Reading an antibody interface against a Weissella bacteriocin immunity protein

An arginine sits on a loop of the target, a bacteriocin immunity protein from Weissella, just past a helix that displays an aspartate and two phenylalanines. The binder is an antibody Fv whose heavy chain covers that helix while its light chain follows the loop. All structures and changes in binding described here are computed, and none has been checked by experiment.

Target sequence: MFFNKQRRIDRLERAQVLDAVMGLQQVLNEADVINELLLVAQRVATRMERGEDARRWANRLVAYIDFSVFNRTFTLPDGAAPYVAQLREIGKLAGVNGAYRTDYGSAAQF

Starting design: VH: QVQLVQSGAEVKKPGASVKVSCKASGYTFDDYAMNWMRQAPGQGLEWMGWIMVRYGVATYADKFQGRVTFTLDTSISTAYMELSRLRSDDTAVYYCARSDLYPKGAALDYWGQGTLVTVSS VL: DVVMTQSPLSLPVTLGQPASISCRSSQSLVDNNGRKLLHWYLQKPGQSPQLLIYLASKRASGVPDRFSGSGSGTDFTLKISRVEAEDVGVYYCMQSVTKLDTFGQGTKLEIK

Folding the sequences together gives this model.
């Protein structure tokens, strides 16, 4: 039956998001950059450990990063790009799209 | 193989509008921003603004706020710049150019060929 | 807006000799991560601009190693170690430290 395939996919995607978030945190710590992205990344990691939707939270995290960089609220160190790319690929799989939100650049959503 | 191909030259009268297209190929359109610049005859480059393709959100340079609109048709990987209430000093070559958000710090790594817009009475 | 000031505005150079172009900004172009958000473009006669140097010192794909960039803070330099005929054109610096990008006025390089 198809139920076990979806559970495997969900578990794999949560592990991939967790790995990317941990890599991102490591890069930020090594660059000695203190910003709210460290906090947001930790909250996403906690949600993955709790079994929450990987696609939804990866999508939200990437949008938060994109808008923050776009508005120059913060910048990314050079080593962050691969982890953001990993999160982006999973976040693209989120089912809801096209809806505008006003909280993209807000840490409060996490 | 990244390529940005712009629409052809236009001649307009003062007060009209112009819409320039920029068709992208050779990369994932949604992963980049599209920028618009212009260059009046014998003058330097002037940044008009940019649009984050994935979100459809634009920032316009103050000089153009209220007269310029950036739009997208993602089904054909095409960006548009529309400039309204044209004046003779809007005569210029208009360029699109791609930028990333992070790896190259929003550098303009690939440019279209340019579109001459002439505004004359 | 960040004001970008290039010097010289006109640069006649003997073929095979070095050239140097300065770009100064009205505020620091260095971000909190130490990245230098200053880029150089070349517009050859009759062509679109092309990316030459990004992040102050990194050569874009296909750019010869005779081009180098340096600087920090508000003072940046583009150097050409040996000018070739194909290097003729107008050089622009651009900042991306604010969300309102700005260009310098351009430096016209020509062979004398």
């Amino acid at each position: 039956m198809f139920f076990n395939k979806q559970r495997r996919i969900d578990r794999l995607e949560r592990a991939q998001v967790l790995d990317a978030v941990m890599g991102l945190q490591q890069v930020l710590n090594e660059a000695d950059v203190i910003n709210e992205l460290l906090l947001v990344a930790q909250r996403v990691a906690t949600r993955m450990e709790r079994g929450e939707d990987a696609r939804r939270w990866a999508n939200r995290l990437v949008a938060y990063i994109d808008f923050s960089v776009f508005n120059r609220t913060f910048t990314l160190p050079d080593g962050a790009a691969p982890y953001v790319a990993q999160l982006r690929e999973i976040g693209k799989l989120a089912g809801v799209n096209g809806a505008y939100r006003t909280d993209y650049g807000s840490a409060a959503q996490f | 193989q990244v390529q940005l191909v712009q629409s052809g030259a236009e001649v307009k009268k003062p007060g009209a509008s112009v819409k320039v297209s920029c068709k992208a190929s050779g990369y994932t359109f949604d992963d980049y921003a599209m920028n618009w610049m212009r260059q009046a005859p014998g003058q330097g480059l002037e940044w008009m603004g940019w649009i984050m393709v994935r979100y459809g959100v634009a920032t316009y340079a103050d000089k153009f706020q209220g007269r310029v609109t950036f739009t997208l048709d993602t089904s054909i990987s095409t960006a548009y710049m529309e400039l309204s209430r044209l004046r003779s000093d809007d005569t210029a070559v208009y360029y699109c150019a791609r930028s990333d958000l992070y790896p190259k710090g929003a550098a303009l790594d690939y440019w279209g060929q340019g579109t001459l817009v002439t505004v004359s009475s | 807006d960040v004001v970008m000031t290039q010097s010289p505005l006109s640069l006649p150079v003997t073929l095979g000799q070095p050239a140097s172009i300065s770009c100064r900004s009205s505020q620091s172009l260095v971000d909190n991560n130490g990245r230098k958000l200053l880029h150089w473009y070349l517009q050859k006669p009759g062509q679109s601009p092309q990316l030459l140097i990004y992040l102050a010192s990194k050569r874009a794909s296909g750019v010869p190693d005779r081009f180098s960039g340096s600087g920090s803070g508000t003072d940046f330099t583009l150097k050409i170690s040996r000018v070739e005929a194909e290097d003729v054109g107008v050089y622009y610096c651009m900042q991306s430290v604010t969300k309102l990008d700005t260009f310098g006025q351009g430096t016209k390089l020509e062979i004398k």

Numbering runs sequentially along each chain and follows no antibody scheme. Binder residues are always marked heavy or light. Each round is compared with the parent, the best design up to that point.

What does light L37R do in CDR-L1?

It is predicted to bind better, and this variant becomes the parent. Light Leu37 has no lasting contact with the target, whereas the arginine comes close to target Arg72. Elsewhere, light Lys99 settles against target Asn71. Neighbouring positive charges normally repel, so the contacts do not readily explain the gain, though a long polar side chain may suit this loop better than leucine.

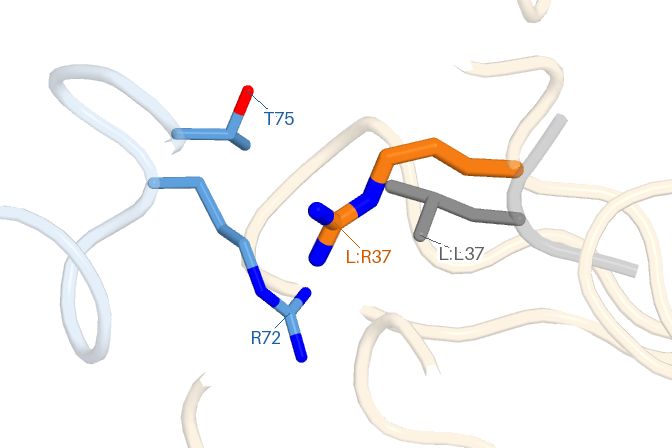
Light L37R with target Arg72 and Thr75, showing the old side chain in gray, the new one in orange and target residues in blue. In every panel, a dashed line is a polar contact in that particular model; the discussion ignores those that don't recur across predictions.

How does heavy T59N + light N33H + light S96L fare?

The predicted effect is strongly negative, and the parent stays. In the parent, heavy Thr59 rests against target Phe70, and light Ser96 hydrogen-bonds through its backbone to target Arg72. Light Asn33 hydrogen-bonds to target Thr75 and lies along Leu76 and Pro77. The variant cannot be placed reliably on the target, so its contacts are unknown and no single edit can be blamed.

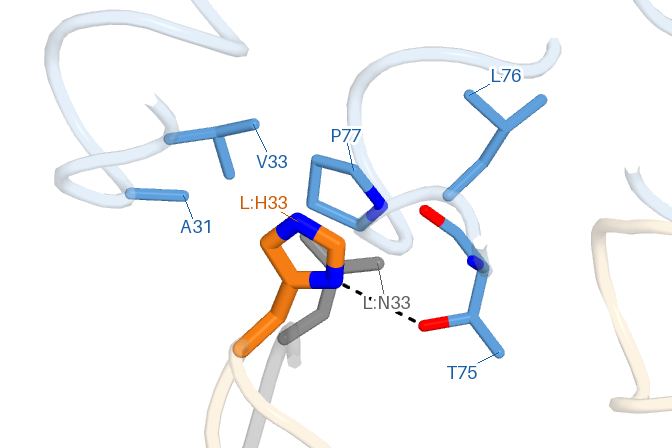
Light N33H with target Ala31, Val33, Thr75, Leu76 and Pro77.

What about light S96T in CDR-L3?

Predicted binding is about the same, so the edit is not kept. Threonine makes the same hydrogen bond to target Arg72 as serine, and heavy Arg54 gains a contact with target Arg88. The bond comes from the binder's backbone, which probably explains why an extra methyl group matters little.

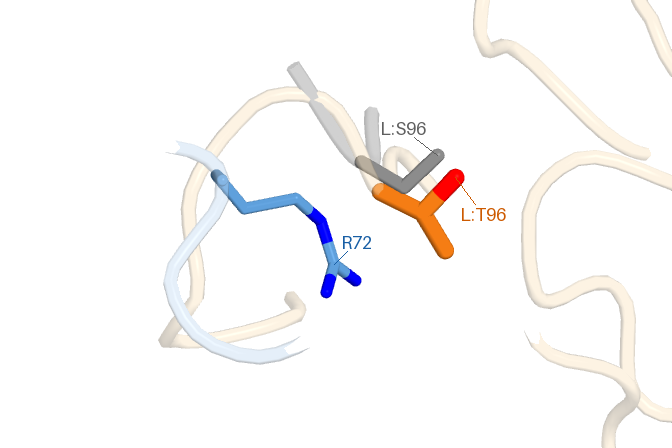
Light S96T with target Arg72.

What follows from heavy Y55Q + heavy T59A + light N33D?

This variant underperforms badly in silico and is dropped. The parent's heavy Tyr55 lies across target Ala63, Asp66, Phe67 and Tyr104 and hydrogen-bonds to Asp66. Heavy Thr59 meets target Phe70, and light Asn33 holds the loop at target Thr75. No trustworthy model of the new complex emerges. Losing an aromatic ring, shrinking the threonine and exchanging a donor amide for a carboxylate could each be costly, but their effects cannot be separated.

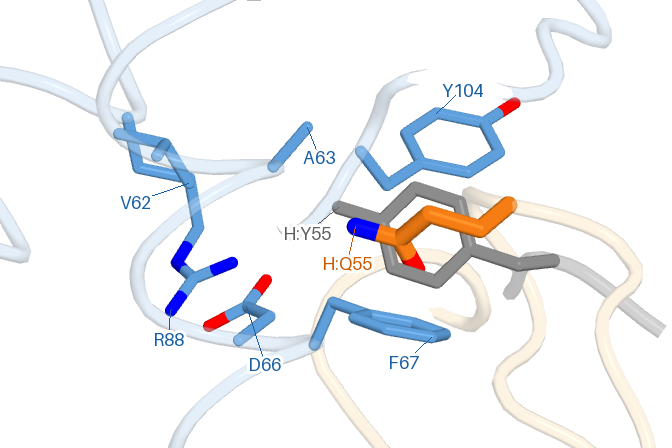
Heavy Y55Q with target Ala63, Asp66, Phe67 and Tyr104 among its neighbours.

What happens when light R37K trades one positive side chain for another?

The edit is expected to hurt, so arginine remains. Lysine is no longer close to target Arg72 and only grazes Thr75. Light Asn32 loses its hydrogen bond to target Thr75, and light Lys99 loses contact with target Asn71. Since arginine ranks above both leucine and lysine, its broad guanidinium group may support the surrounding contacts in a way that charge alone cannot.

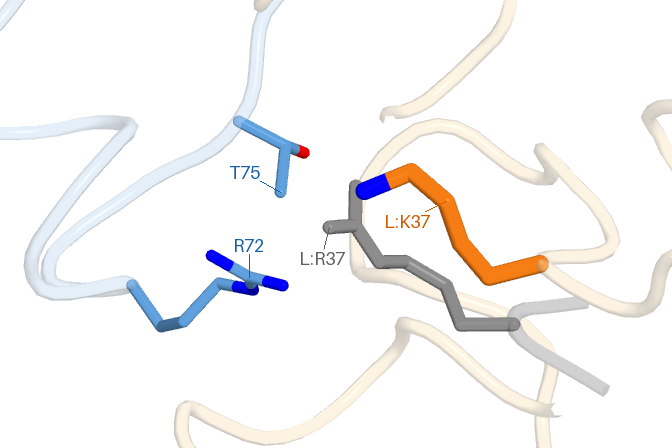
Light R37K with target Arg72 and Thr75.

How does the complex respond to light R35K + light K36S?

The pair is predicted to stabilize the complex, and both edits carry forward. Light Arg35 forms a salt bridge with target Asp78 and a hydrogen bond to the backbone of target Leu76, while its lysine replacement merely brushes Asp78. Light position 36 has no steady contact before or after, and light Asn32 loses a hydrogen bond to target Thr75. These losses do not explain the improvement, and neither edit can be credited alone.

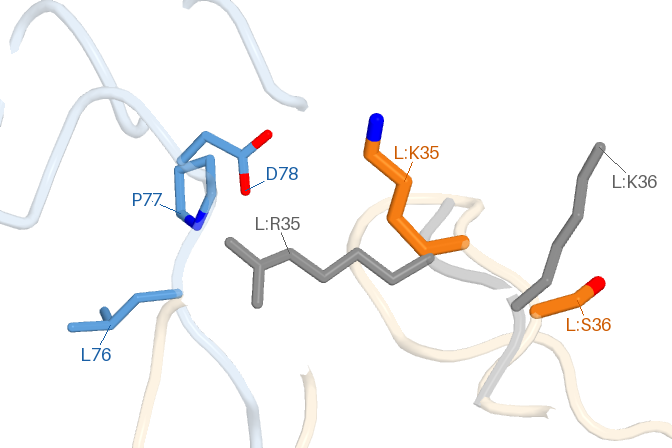
Light R35K + light K36S with target Leu76, Pro77 and Asp78.

What comes of heavy Y102F + light T98Q?

The predicted effect is neutral, and the parent is retained. Heavy Tyr102, in CDR-H3, nestles among target Ile65, Val69, Leu76 and Val84 and hydrogen-bonds to Asp66. Phenylalanine gives up that bond and meets target Leu76, Ala81 and Val84, while heavy Leu101 picks up target Val69. Light Gln98 preserves the threonine's backbone bond to target Arg72. Rearranged hydrophobic contact may make up for the missing hydroxyl.

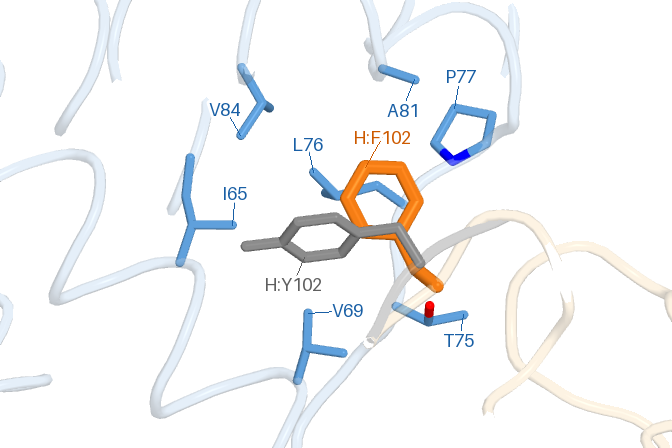
Heavy Y102F with target residues including Ile65, Val69, Leu76, Ala81 and Val84.

What is the effect of heavy D30I in CDR-H1?

It is expected to help, and it joins the parent. Neither side chain makes a persistent target contact. Heavy Leu101 gains target Phe70, and heavy Arg54 is no longer near the like charge of target Lys92. Against that, heavy Tyr102 loses target Val84 and light Lys58 loses its salt bridge with target Asp78. The benefit is presumably indirect, perhaps a shift in how the heavy loops sit.

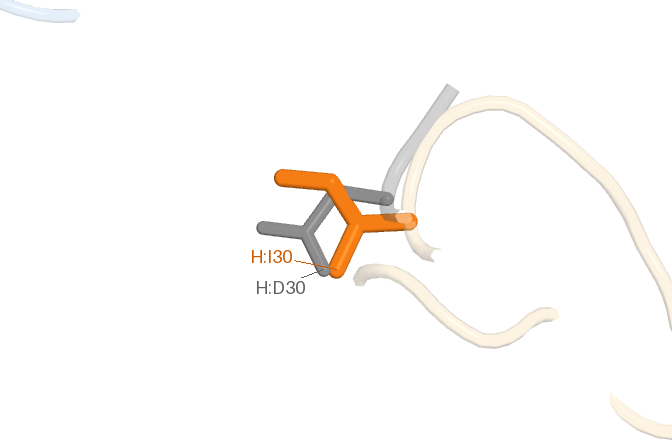
Heavy D30I, with no target residue near enough to be drawn.

How does light D101E in CDR-L3 compare?

It is predicted to bind far worse and is discarded. Glutamate still forms the salt bridge that aspartate makes with target Arg72, and light Asp31 and light Asn33 even gain hydrogen bonds to target Thr75. However, heavy Leu101 leaves target Phe70, and light Asn32 leaves target Ile34. One reading is that fitting a longer side chain against the arginine displaces other parts of the interface.

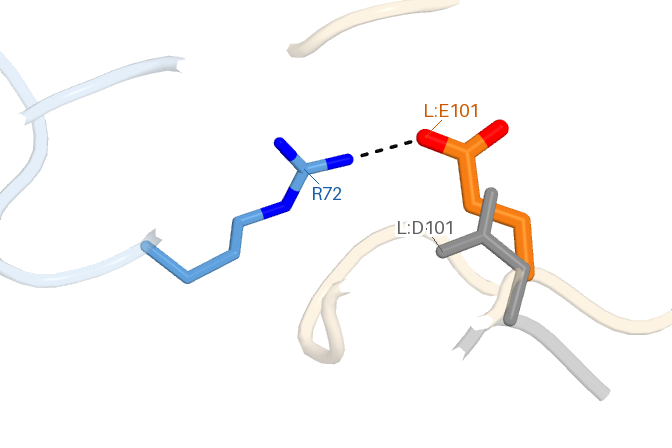
Light D101E with target Arg72.

What does heavy L101I + heavy P103G + light S96T do?

It outperforms the parent in silico, and all three edits are kept. Heavy Ile101 retains the leucine's contacts with target Asp66 and Phe70 and adds Val69. Heavy position 103 stays out of steady contact, and light Thr96 keeps the backbone bond to target Arg72. New hydrogen bonds link heavy Tyr102 to the backbone of target Asp66, and light Asp31 and light Asn32 to target Thr75. Isoleucine may fit the helix more closely, and glycine may let CDR-H3 relax. Light S96T was neutral in an earlier parent, which points toward the heavy edits without isolating either.

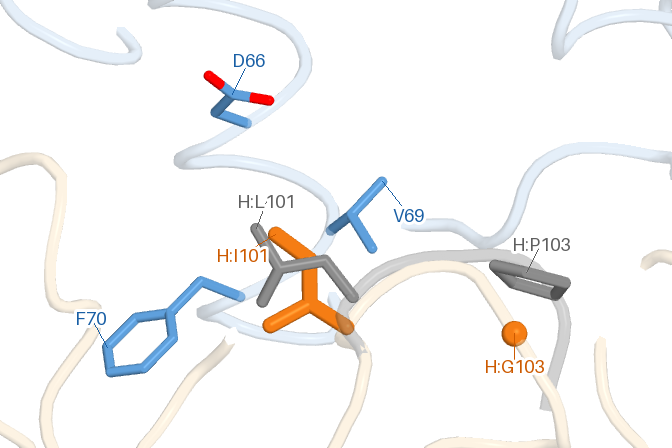
Heavy L101I + heavy P103G with target Asp66, Val69 and Phe70.

What happens with heavy Y102N?

Predicted binding hardly changes, and tyrosine stays. Asparagine still touches target Val69 and Leu76 but gives up Ile65 and the hydrogen bonds to Asp66, bonding instead to the Leu76 backbone. Heavy Ile101 loses target Phe70, and light Asp31 no longer presses against target Thr75. The new backbone bond may offset these losses, suggesting that this position can work without a ring.

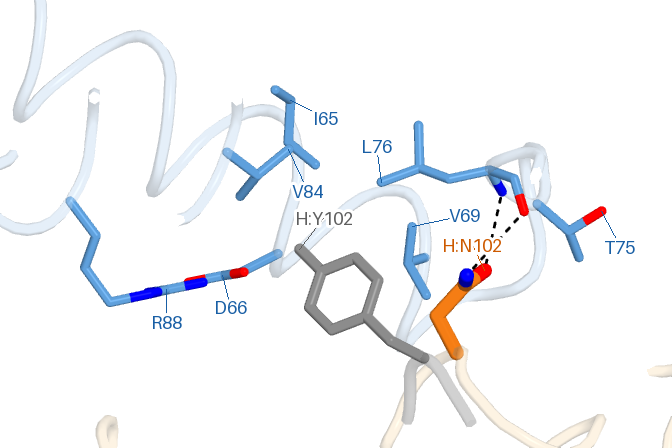
Heavy Y102N with target residues including Ile65, Asp66, Val69 and Leu76.

Where does heavy I101L + light N33Y + light T96L land?

The combination is predicted to destabilize the complex and is not kept. Heavy Leu101 holds target Phe70 but lets go of Asp66 and Val69. Light Tyr33 spreads over target Ala31, Ile34 and Thr75 through Pro77, without the asparagine's hydrogen bonds to Thr75 and Leu76. Light Leu96 keeps the backbone bond to target Arg72 and also leans on that residue, while light Asn32 loses target Phe74. Added bulk may be a poor substitute for polar bonds to the loop, though any of the three edits could contribute.

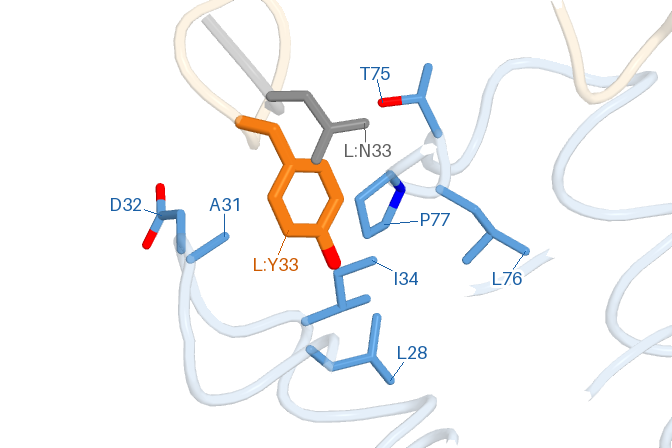
Light N33Y with target residues including Ala31, Ile34, Thr75, Leu76 and Pro77.

How does light N32S fare?

It performs about as well as the parent in silico, so asparagine remains. Serine keeps the hydrogen bonds to the backbone and side chain of target Thr75 but loses the snug fit against Phe74 and Thr75. Light Asn33 also loses its bond to the target Thr75 backbone. A small hydrogen-bonding side chain appears sufficient here.

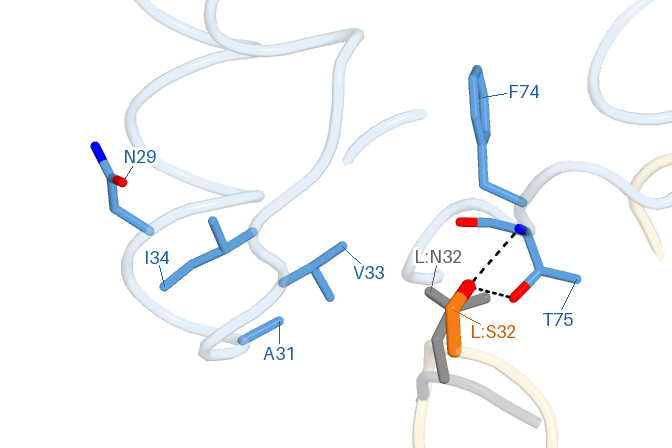
Light N32S with target residues including Ile34, Phe74 and Thr75.

What does light D101N change?

It is expected neither to help nor to hurt, and the parent stands. The salt bridge with target Arg72 becomes a hydrogen bond. Neutral asparagine is tolerated where the longer, charged glutamate is not, so length seems to matter more than charge at this position.

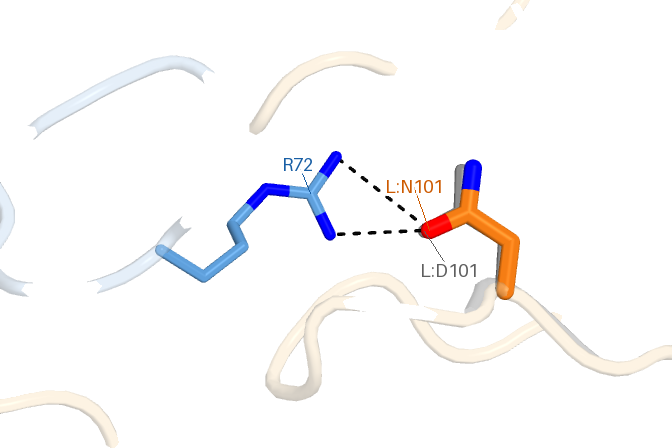
Light D101N with target Arg72.

Which design ranks highest overall?

It is the one carrying heavy D30I + heavy L101I + heavy P103G + light R35K + light K36S + light L37R + light S96T. It is predicted to bind far better than the start, and its interface is modelled with confidence.

Final design: VH: QVQLVQSGAEVKKPGASVKVSCKASGYTFIDYAMNWMRQAPGQGLEWMGWIMVRYGVATYADKFQGRVTFTLDTSISTAYMELSRLRSDDTAVYYCARSDIYGKGAALDYWGQGTLVTVSS VL: DVVMTQSPLSLPVTLGQPASISCRSSQSLVDNNGKSRLHWYLQKPGQSPQLLIYLASKRASGVPDRFSGSGSGTDFTLKISRVEAEDVGVYYCMQTVTKLDTFGQGTKLEIK

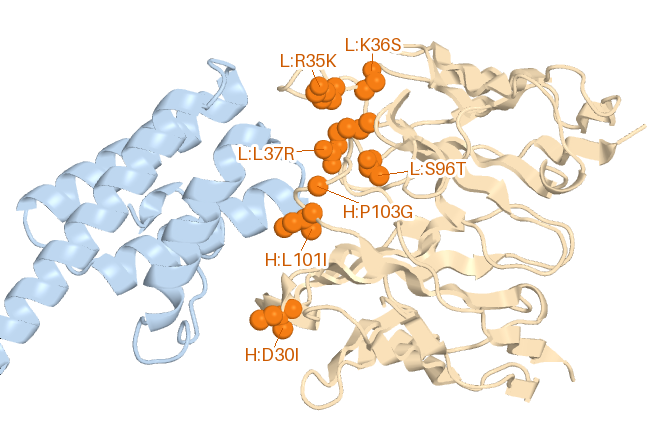
The whole final complex, with the target in pale blue, the binder in pale orange and side chains that differ from the start as orange spheres.

What does this target want from a binder?

On the helix, the predictions favor aromatic and hydrophobic cover around target Phe67, Val69 and Phe70. Heavy Trp50, Met52, Tyr55, Val57, Thr59 and Ile101 supply it, though none is tested alone. Heavy Tyr55 and Tyr102 hydrogen-bond to target Asp66, but heavy position 102 also accepts asparagine, or phenylalanine alongside another edit.

On the loop, they favor compact hydrogen-bonding side chains at light positions 31 to 33, facing target Thr75. Target Arg72 is met by the backbones of light positions 96 and 98 and by a short partner, aspartate or asparagine, at light position 101, with arginine preferred at light position 37. Away from direct contact, isoleucine is favored over aspartate at heavy position 30.

The predictions argue against glutamate at light position 101, lysine or leucine at light position 37, and combinations that replace light Asn33 while also altering the heavy chain's hold on the helix.